# Mutations in an antibody Fv directed at a bacterial RlpA family protein

## The starting design

The starting design was an antibody Fv modelled against a bacterial septal ring lytic transglycosylase of the RlpA family. Every structure and binding outcome described here was computed rather than measured.

Target sequence: MGHTESGEASFYDGKFQNRKTASGERYNHSLKTAAHNKIPLGSNVKVTNKSNGKSVIVKVNDRGPFAKGRVVDLSKSAFSSIGNPSSGVINVSIEVVQ

Starting Fv: VH: QVQLQESGPGLVKPSETLSLTCTVSGGSIELVKVLWGWIRQPPGKGLEWIGSILVGESPTYNPSLKSRVTISVDTSKNQFSLKMNSMTAADTAVYYCARIPIDWSYATGSYLSALVAYWGQGTLVTVSS VL: QSALTQPPSVSGAPGQRVAISCTGSSAYIGSNGNVHWYQQLPRTAPKLLIYGDSNRPSGVPDRFSGSQSGTSASLVITGLQPEDEADYFCQSLNSKTKVIVFGTGTKVTVL

Modelled complex:
Amino acid sequence: MGHTESGEASFYDGKFQNRKTASGERYNHSLKTAAHNKIPLGSNVKVTNKSNGKSVIVKVNDRGPFAKGRVVDLSKSAFSSIGNPSSGVINVSIEVVQ
Amino acid sequence: QVQLQESGPGLVKPSETLSLTCTVSGGSIELVKVLWGWIRQPPGKGLEWIGSILVGESPTYNPSLKSRVTISVDTSKNQFSLKMNSMTAADTAVYYCARIPIDWSYATGSYLSALVAYWGQGTLVTVSS
Amino acid sequence: QSALTQPPSVSGAPGQRVAISCTGSSAYIGSNGNVHWYQQLPRTAPKLLIYGDSNRPSGVPDRFSGSQSGTSASLVITGLQPEDEADYFCQSLNSKTKVIVFGTGTKVTVL
């Protein structure tokens, strides 16, 4: 409900499987997780693809992104549930839900 | 909180090899989307990136230094290291280790951006006879 | 020859505005490049000041701002304070070669 934000989302490359995130959890392509610079680690965020209206709920367990225009990085499964990985980025809105 | 600490000799003779180690505490060196790097600054001068490494991949080096630089990682010690051969007086500088988060680009299969987010306190290395 | 060029020095009186340019090629500054800025106080390590052209990390006063246009980036300090006297560096990446480059550096003097 609280924080909302819009921007681009990208996803983690497969080579990062099992590397540690900022929370100390290991990144797993199959889980619904995300990186954000300021949202508290452990928070749940609803990410909506602005082009098709599809949404996914992700747990923030990492920090980043830092590139211009990017608001969130998604696990591959989270990104794939709302968009096509071949596009590289999608335009999203995000909303902290709990 | 993550801290970076350089260690190694403060004095190196001309033509000899510099070896520095960076110990990472407060977090793992095995982070996703993070480079570990070395940057130097000659006294009174600017910053020069030496090279960096994404754990599990080959390092990338400053082309002007590539022939004499090696960066390596020891994940069991949570450390990464710099070796620089054939030191000269021009190599006298403060040497910083750094944590460098990257943003990934699917389109290029490479980095979109690299940000030097955390710096060690720096160690002065003097090259003198 | 650095790929990112800055003026060697700028100065201003307290309260004034100073601007620091960072110019380079499209390989380093452009629609795909992201320019970061660092403040280095005397005898200290550099510290991140601005990232992604214009974003301020927590704790950086809003009198610091960054922007990018064409092959140039700019750091602006408004309301200049004595503690702003430092060296300032821009930094970018050639994403193709993975080469990280710092600008030539600018000394800000508060008069």
């Amino acid at each position: 409900m609280g924080h909302t934000e819009s921007g681009e989302a990208s996803f983690y490359d497969g080579k990062f499987q099992n590397r540690k995130t900022a929370s100390g959890e290991r990144y797993n392509h199959s889980l619904k997780t995300a990186a954000h610079n300021k949202i508290p680690l452990g928070s749940n965020v609803k990410v909506t693809n602005k082009s098709n209206g599809k949404s996914v709920i992700v747990k923030v367990n990492d920090r980043g992104p830092f590139a211009k225009g990017r608001v969130v990085d998604l696990s591959k499964s989270a990104f794939s549930s709302i968009g096509n990985p071949s596009s590289g980025v999608i335009n999203v809105s995000i909303e902290v839900v709990q | 909180q993550v801290q970076l600490q350089e260690s190694g000799p403060g004095l190196v003779k001309p033509s000899e090899t510099l070896s520095l180690t960076c110990t990472v505490s407060g977090g793992s060196i095995e982070l996703v989307k993070v480079l570990w790097g070395w940057i130097r600054q000659p006294p009174g001068k600017g910053l020069e990136w030496i090279g960096s490494i994404l754990v599990g991949e080959s390092p990338t080096y400053n082309p002007s230094l590539k022939s004499r630089v090696t960066i390596s990682v020891d994940t069991s010690k949570n450390q990464f290291s710099l070796k620089m051969n054939s030191m000269t007086a021009a190599d006298t500088a403060v040497y910083y280790c750094a944590r460098i988060p990257i943003d990934w680009s699917y389109a290029t299969g490479s980095y979109l951006s690299a940000l030097v987010a955390y710096w060690g306190q720096g160690t002065l290395v003097t090259v003198s006879s | 020859q650095s790929a990112l060029t800055q003026p060697p020095s700028v100065s201003g009186a307290p309260g004034q505005r100073v601007a620091i340019s960072c110019t380079g090629s499209s390989a380093y500054i452009g629609s795909n490049g992201n320019v970061h800025w660092y403040q280095q106080l005397p005898r200290t390590a550099p510290k991140l000041l601005i990232y992604g052209d214009s974003n301020r990390p927590s704790g950086v006063p809003d009198r610091f701002s960054g922007s990018q246009s064409g092959t140039s980036a700019s750091l602006v300090i408004t309301g200049l304070q004595p503690e702003d006297e430092a060296d300032y560096f821009c930094q970018s990446l050639n994403s193709k070669t993975k080469v990280i480059v710092f600008g030539t550096g600018t000394k800000v003097t508060v008069l």

Heavy- and light-chain residues carry the prefixes H: and L:, and unprefixed residues belong to the target. Numbering is sequential along each chain.

CDR-H1 formed backbone hydrogen bonds with Lys20 on a target strand and rested against Tyr12 and Phe16, while CDR-H2 reached Lys15, Phe16 and Arg19. CDR-H3 spread from Phe11 and Asp13 to the loop containing Pro65, Phe66 and Ala67. The light chain met the same loop from Phe66 to Lys68. Each trial was compared with the best design so far, called the reference.

## Trial 1: L:Gly30Ser

L:Gly30, in CDR-L1, had no stable contact with the target. Our model estimated that replacing it with serine diminished binding. Serine also made no lasting contact, and H:Asp103 no longer lay close to Asp73. These contacts did not explain the decline, although glycine may allow a loop shape that other residues adopt less easily.

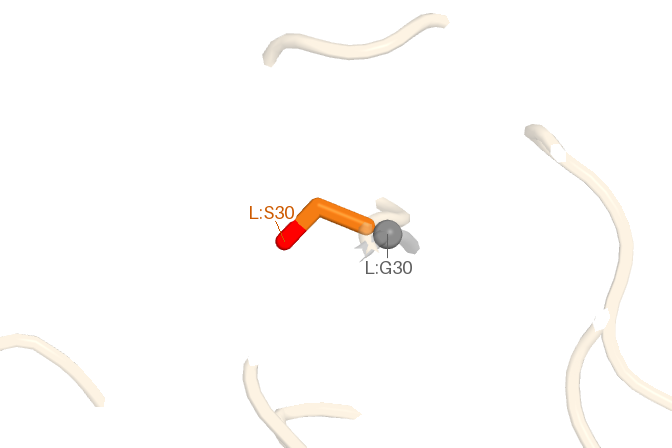
L:Gly30Ser is shown with the old residue in gray and the new in orange; target residues, blue in close-ups, are too distant to appear here. Only one of the repeated predictions is pictured each time, with dashes for its possible hydrogen bonds; the description keeps to bonds found in a majority of the models.

## Trial 2: L:Ser31Lys

The neighboring L:Ser31 also lacked a stable contact. Predicted affinity with lysine improved over the reference, and the mutation was carried forward. The lysine only grazed Lys68. However, the new reference showed hydrogen bonds to Lys68 from the backbones of L:Gly30 and L:Gly33, suggesting an indirect benefit through the positioning of CDR-L1.

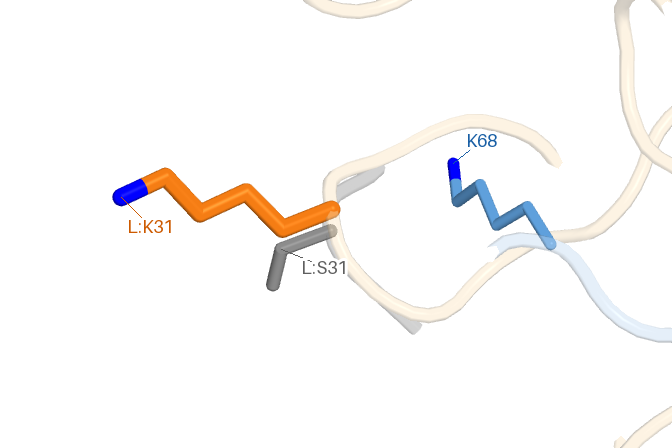
L:Ser31Lys is shown with target Lys68.

## Trial 3: H:Glu57Leu

H:Glu57, in CDR-H2, lay against the helical residue Lys15 and formed a salt bridge with it. Carrying leucine here, the binder was predicted to bind far worse than the reference. Leucine scarcely reached Lys15, H:Tyr106 left Gly88, and L:Gly30 and L:Gly33 lost their bonds to Lys68. Removing the charge partner of Lys15 was the likely cause, and a new salt bridge between H:Glu30 and Arg26 did not compensate.

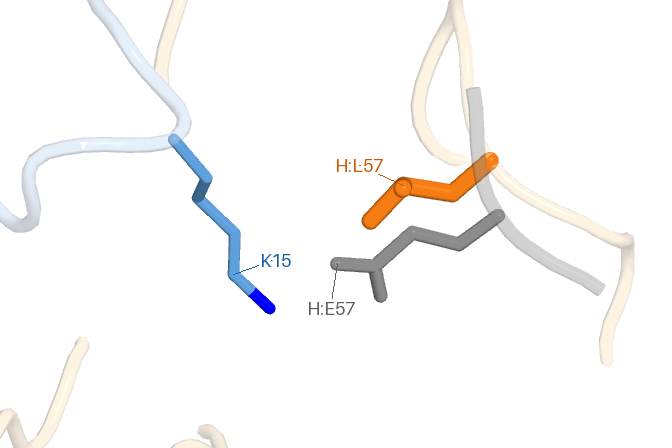
H:Glu57Leu is shown with target Lys15.

## Trial 4: L:Gly33Asn

L:Gly33, in CDR-L1, bonded to Lys68 through its backbone. With asparagine, the modelled complex seemed about as tightly bound, and the reference was retained. The hydrogen bond persisted, although H:Ser113 lost contact with Ala67. The position probably tolerated this side chain because its interaction needed only main-chain atoms.

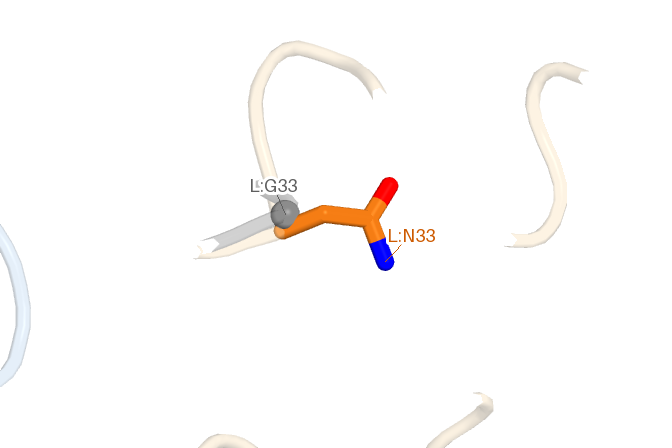
L:Gly33Asn is shown with no target residue near enough to be drawn.

## Trial 5: H:Asp103Trp

H:Asp103, in CDR-H3, sat against Pro65, Phe66 and Ala67 and hydrogen-bonded to the backbone of Phe66 and Ala67, despite the nearby negative charge of Asp73. Our model estimated that tryptophan greatly diminished binding. It touched Pro65, Ala67 and Arg70 but did not reproduce the hydrogen bonds. H:Trp104 also lost its backbone bond to Arg70, H:Leu54 left Phe16, and H:Leu112 left Ala67. A bulky ring apparently could not replace a compact hydrogen-bond acceptor.

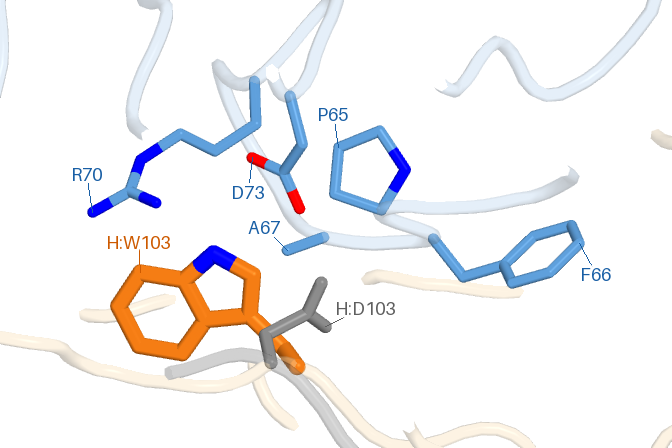
H:Asp103Trp is shown with target Pro65, Phe66, Ala67, Arg70 and Asp73.

## Trial 6: H:Glu30Trp

H:Glu30, in CDR-H1, paired its backbone with that of Lys20. Predicted affinity with tryptophan showed no clear departure from the reference, so glutamate stayed. Tryptophan kept the backbone bond and leaned on Arg19, while H:Val32 gained contact with Tyr27 and H:Ser113 left Ala67. Backbone pairing seemed to matter more here than side-chain identity.

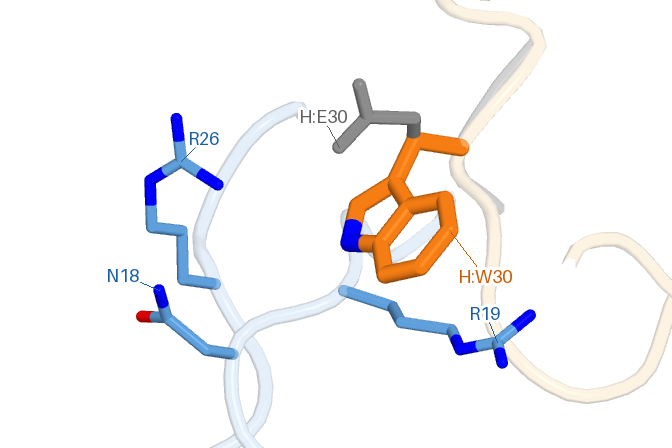
H:Glu30Trp is shown with target Asn18, Arg19 and Arg26.

## Trial 7: L:Tyr51Leu

The framework residue L:Tyr51 packed against Phe66 and hydrogen-bonded to Asn37. Carrying leucine instead, the binder was expected to bind worse than the reference. Leucine still met Phe66 but had no hydroxyl for Asn37. The bonds from L:Gly30 and L:Gly33 to Lys68 disappeared, as did the contact of H:Ser113 with Ala67. Tyrosine's combination of ring and polar tip may have helped seat the light chain.

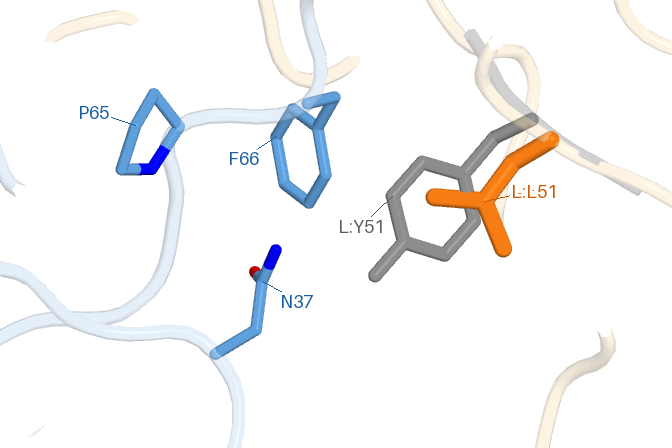
L:Tyr51Leu is shown with target Asn37, Pro65 and Phe66.

## Trial 8: H:Asp103Arg

This mutation reversed the charge of H:Asp103, which bonded to the backbone of Phe66 and Ala67 near the acidic Asp73. With arginine, the modelled complex seemed far more loosely bound. The pose was too uncertain for new contacts to be assigned. Like tryptophan, arginine is large and cannot accept hydrogen bonds as aspartate does, which probably outweighed any attraction to Asp73.

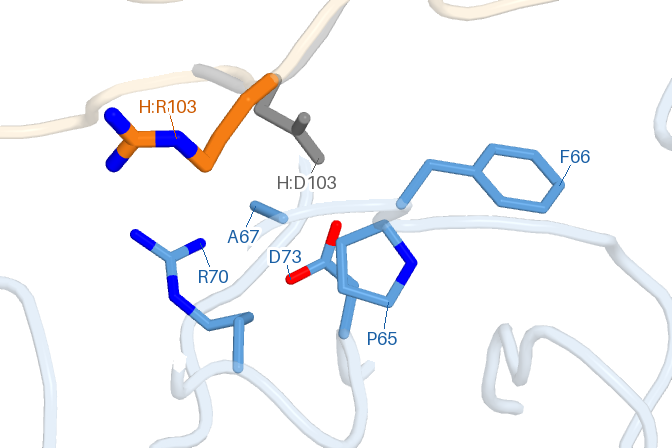
H:Asp103Arg is shown with target Pro65, Phe66, Ala67, Arg70 and Asp73.

## Trial 9: H:Glu57Phe

H:Glu57, the salt-bridge partner of Lys15, was changed to phenylalanine. Our model estimated that this sharply diminished binding. The ring packed against Lys15 without pairing with its charge, while H:Tyr106 left Gly88 and H:Leu112 and H:Ser113 left Ala67. Together with the leucine result, this suggested that nonpolar contact was a poor substitute for the salt bridge.

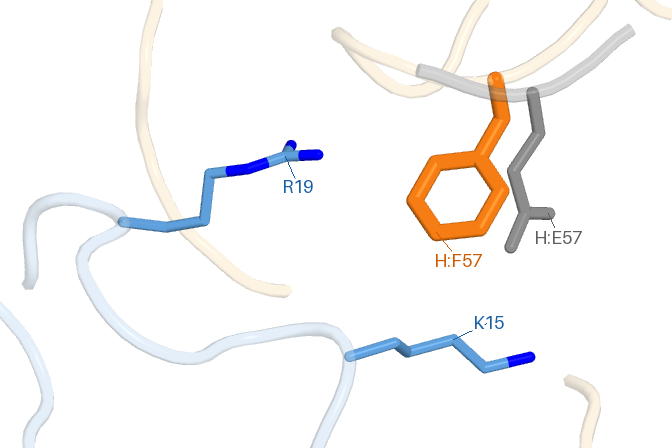
H:Glu57Phe is shown with target Lys15 and Arg19.

## Trial 10: H:Val32Ala

H:Val32, in CDR-H1, touched Tyr12, Phe16 and Thr21 and shared a backbone hydrogen bond with Lys20. Predicted affinity with alanine improved over the reference, and the mutation was kept alongside L:Ser31Lys. Alanine retained only the Phe16 contact and the backbone bond. The gain was not explained by added contacts; a smaller, unbranched side chain may have let the loop settle against the strand with less strain.

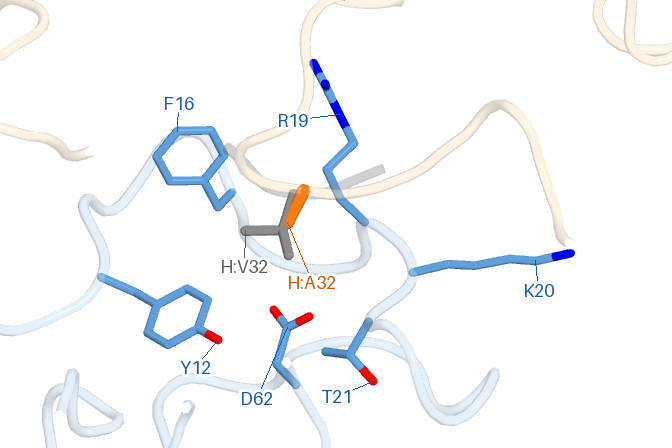
H:Val32Ala is shown with target Tyr12, Phe16, Arg19, Lys20, Thr21 and Asp62.

## Trial 11: L:Gly30Trp

In the current reference, L:Gly30 bonded to Lys68 through its backbone. Carrying tryptophan there, the binder was predicted to bind far worse. Tryptophan found no stable contact, L:Gly33 also lost its bond to Lys68, and H:Leu112 and H:Ser113 left Ala67. As with serine, adding a side chain may have disturbed the shape of CDR-L1, here with wider effects.

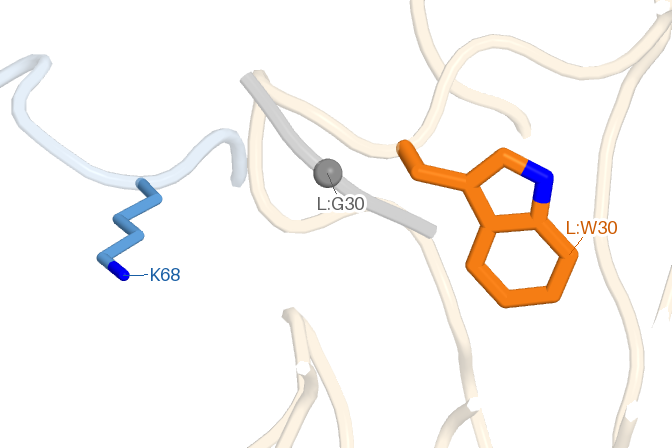
L:Gly30Trp is shown with target Lys68.

## Trial 12: H:Pro101Asn

H:Pro101, in CDR-H3, rested on Phe66. With asparagine, the computed complex seemed about as tightly bound, and proline was retained. Asparagine also rested on Phe66, and H:Ala32 gained contact with Tyr12. The proline ring thus appeared unnecessary for covering this part of Phe66.

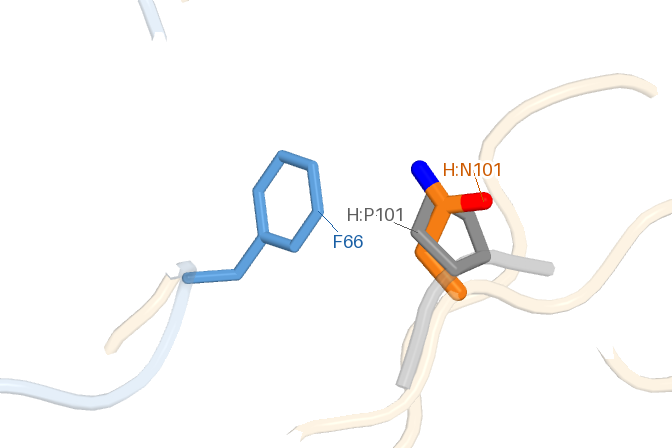
H:Pro101Asn is shown with target Phe66.

## Trial 13: L:Gly52Ile

L:Gly52, in CDR-L2, only brushed Phe66 and Lys68. Our model estimated that isoleucine diminished binding. It packed against Phe66, Ala67 and Lys68, but H:Asp103 lost its contact with Pro65 and its hydrogen bonds to Phe66 and Ala67. The added bulk probably shifted the target loop relative to CDR-H3, trading valuable polar bonds for less useful packing.

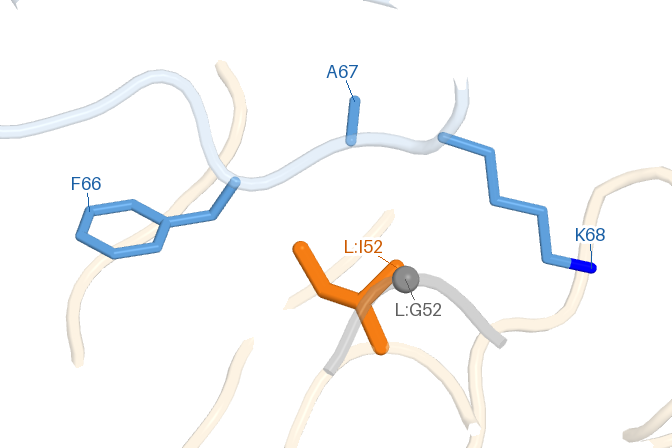
L:Gly52Ile is shown with target Phe66, Ala67 and Lys68.

## Trial 14: L:Gly30Tyr

Tyrosine replaced L:Gly30, whose backbone bonded to Lys68. Predicted affinity declined from the reference. The bond was lost and tyrosine made no persistent contact, although H:Leu31 gained one with Thr21. Serine, tryptophan and tyrosine had all fared worse than glycine, consistent with a need for its flexibility or small size.

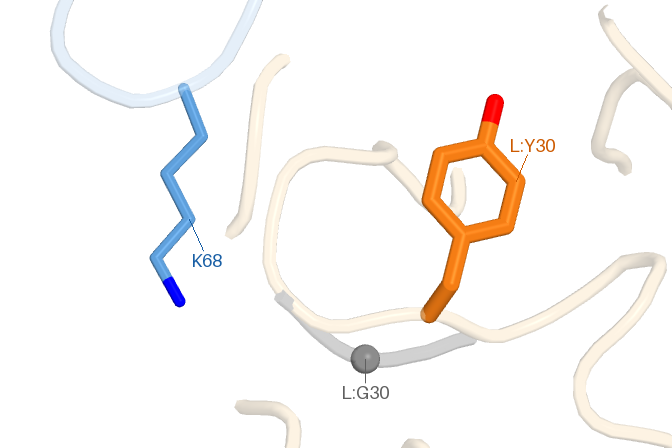
L:Gly30Tyr is shown with target Lys68.

## Trial 15: H:Ala32Pro

H:Ala32 touched Phe16 and paired with the backbone of Lys20. Carrying proline, the binder was expected to bind worse than the reference. Proline contacted Tyr12, Phe16, Arg19 and Thr21, but its position and H:Glu30 lost their backbone bonds to Lys20. H:Leu31 moved from Lys20 to Thr21, H:Val55 gained packing against Arg19, and a backbone bond to Lys68 passed from L:Gly30 to L:Lys31. Unlike valine and alanine, proline lacks an amide hydrogen, which likely disrupted the strand pairing.

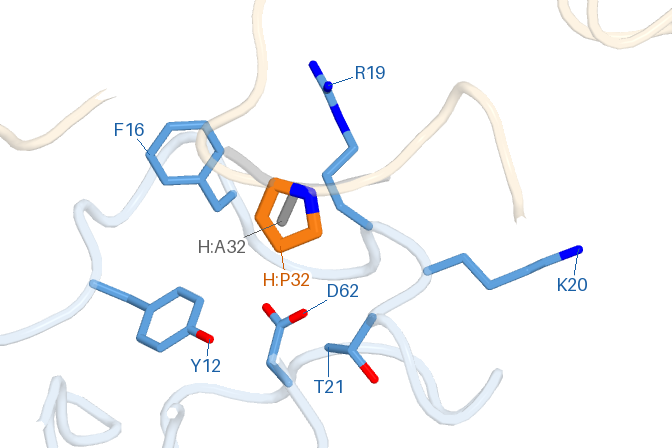
H:Ala32Pro is shown with target Tyr12, Phe16, Arg19, Lys20, Thr21 and Asp62.

## Trial 16: H:Val55Leu

H:Val55, in CDR-H2, hydrogen-bonded to Arg19 through its backbone. With leucine, the modelled complex seemed more tightly bound, and this design became the reference. Leucine kept the same bond, H:Ala32 gained contact with Tyr12, and H:Leu112 and H:Ser113 left Ala67. A small adjustment of the heavy-chain loops was possible, but the contacts gave no clear explanation.

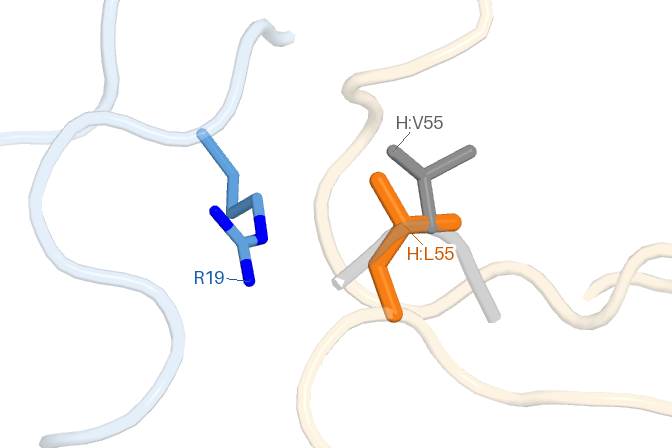
H:Val55Leu is shown with target Arg19.

## Trial 17: L:Asn34Arg

L:Asn34, in CDR-L1, lay against Ala67 and hydrogen-bonded to the backbone of Lys68. Our model estimated that arginine greatly diminished binding. It held no stable contact, L:Gly30 lost its bond to Lys68, H:Tyr106 left Ser86, and H:Asp103 moved away from Asp73. Arginine was probably too long for the site, and its positive charge may have been unfavorable beside Lys68.

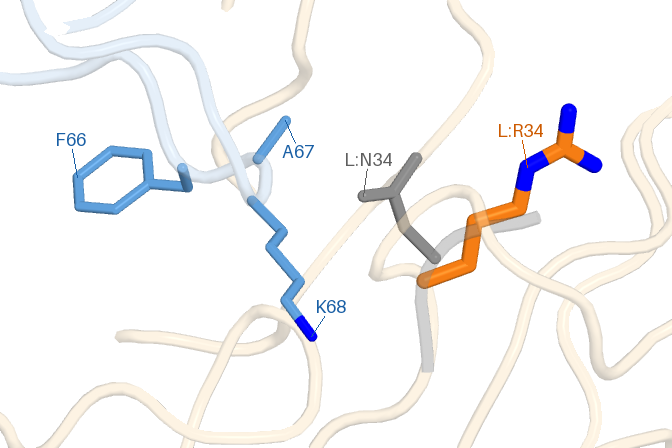
L:Asn34Arg is shown with target Phe66, Ala67 and Lys68.

## The final design

The best design combined L:Ser31Lys, H:Val32Ala and H:Val55Leu. It was predicted to bind far better than the starting Fv, and its interface was modelled with confidence.

Final Fv: VH: QVQLQESGPGLVKPSETLSLTCTVSGGSIELAKVLWGWIRQPPGKGLEWIGSILLGESPTYNPSLKSRVTISVDTSKNQFSLKMNSMTAADTAVYYCARIPIDWSYATGSYLSALVAYWGQGTLVTVSS VL: QSALTQPPSVSGAPGQRVAISCTGSSAYIGKNGNVHWYQQLPRTAPKLLIYGDSNRPSGVPDRFSGSQSGTSASLVITGLQPEDEADYFCQSLNSKTKVIVFGTGTKVTVL

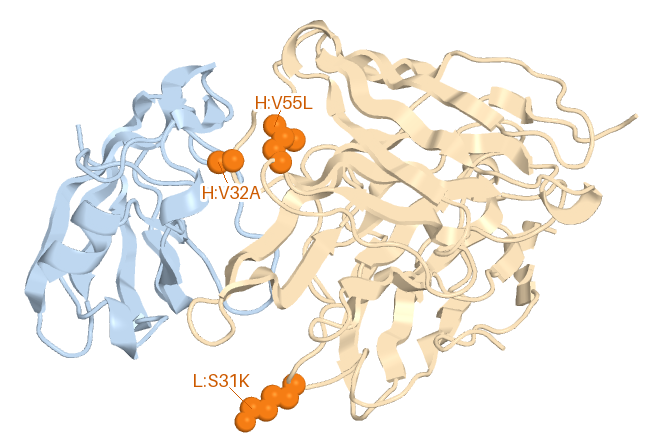
The whole final complex is shown with the target in pale blue, the binder in pale orange and the side chains that differ from the start as orange spheres.

## What the predictions favor for this target

The predictions favored short, polar partners for the target backbone from Phe66 to Lys68, namely H:Asp103 and L:Asn34, and an acidic partner for Lys15, H:Glu57. They also preferred L:Tyr51, whose ring met Phe66 while its hydroxyl reached Asn37. The final interface further included salt bridges from H:Lys33 to Asp73 and from L:Asp53 to Lys68, and aromatic packing by H:Trp104 and H:Tyr106, although these positions were not tested.

Along the strand at Lys20, the models favored intact backbone pairing with CDR-H1 and a small side chain, H:Ala32, against Phe16. L:Gly30 and L:Gly52 were best left as glycine among the residues tried. L:Lys31 and H:Leu55 improved predicted binding, probably indirectly, while H:Glu30, H:Pro101 and L:Gly33 each tolerated the one substitution examined.

The predictions argued against bulky replacements for H:Asp103 or L:Asn34, hydrophobic replacements for H:Glu57, and proline in place of H:Ala32. Extra packing was not favored when it cost hydrogen bonds to the target backbone.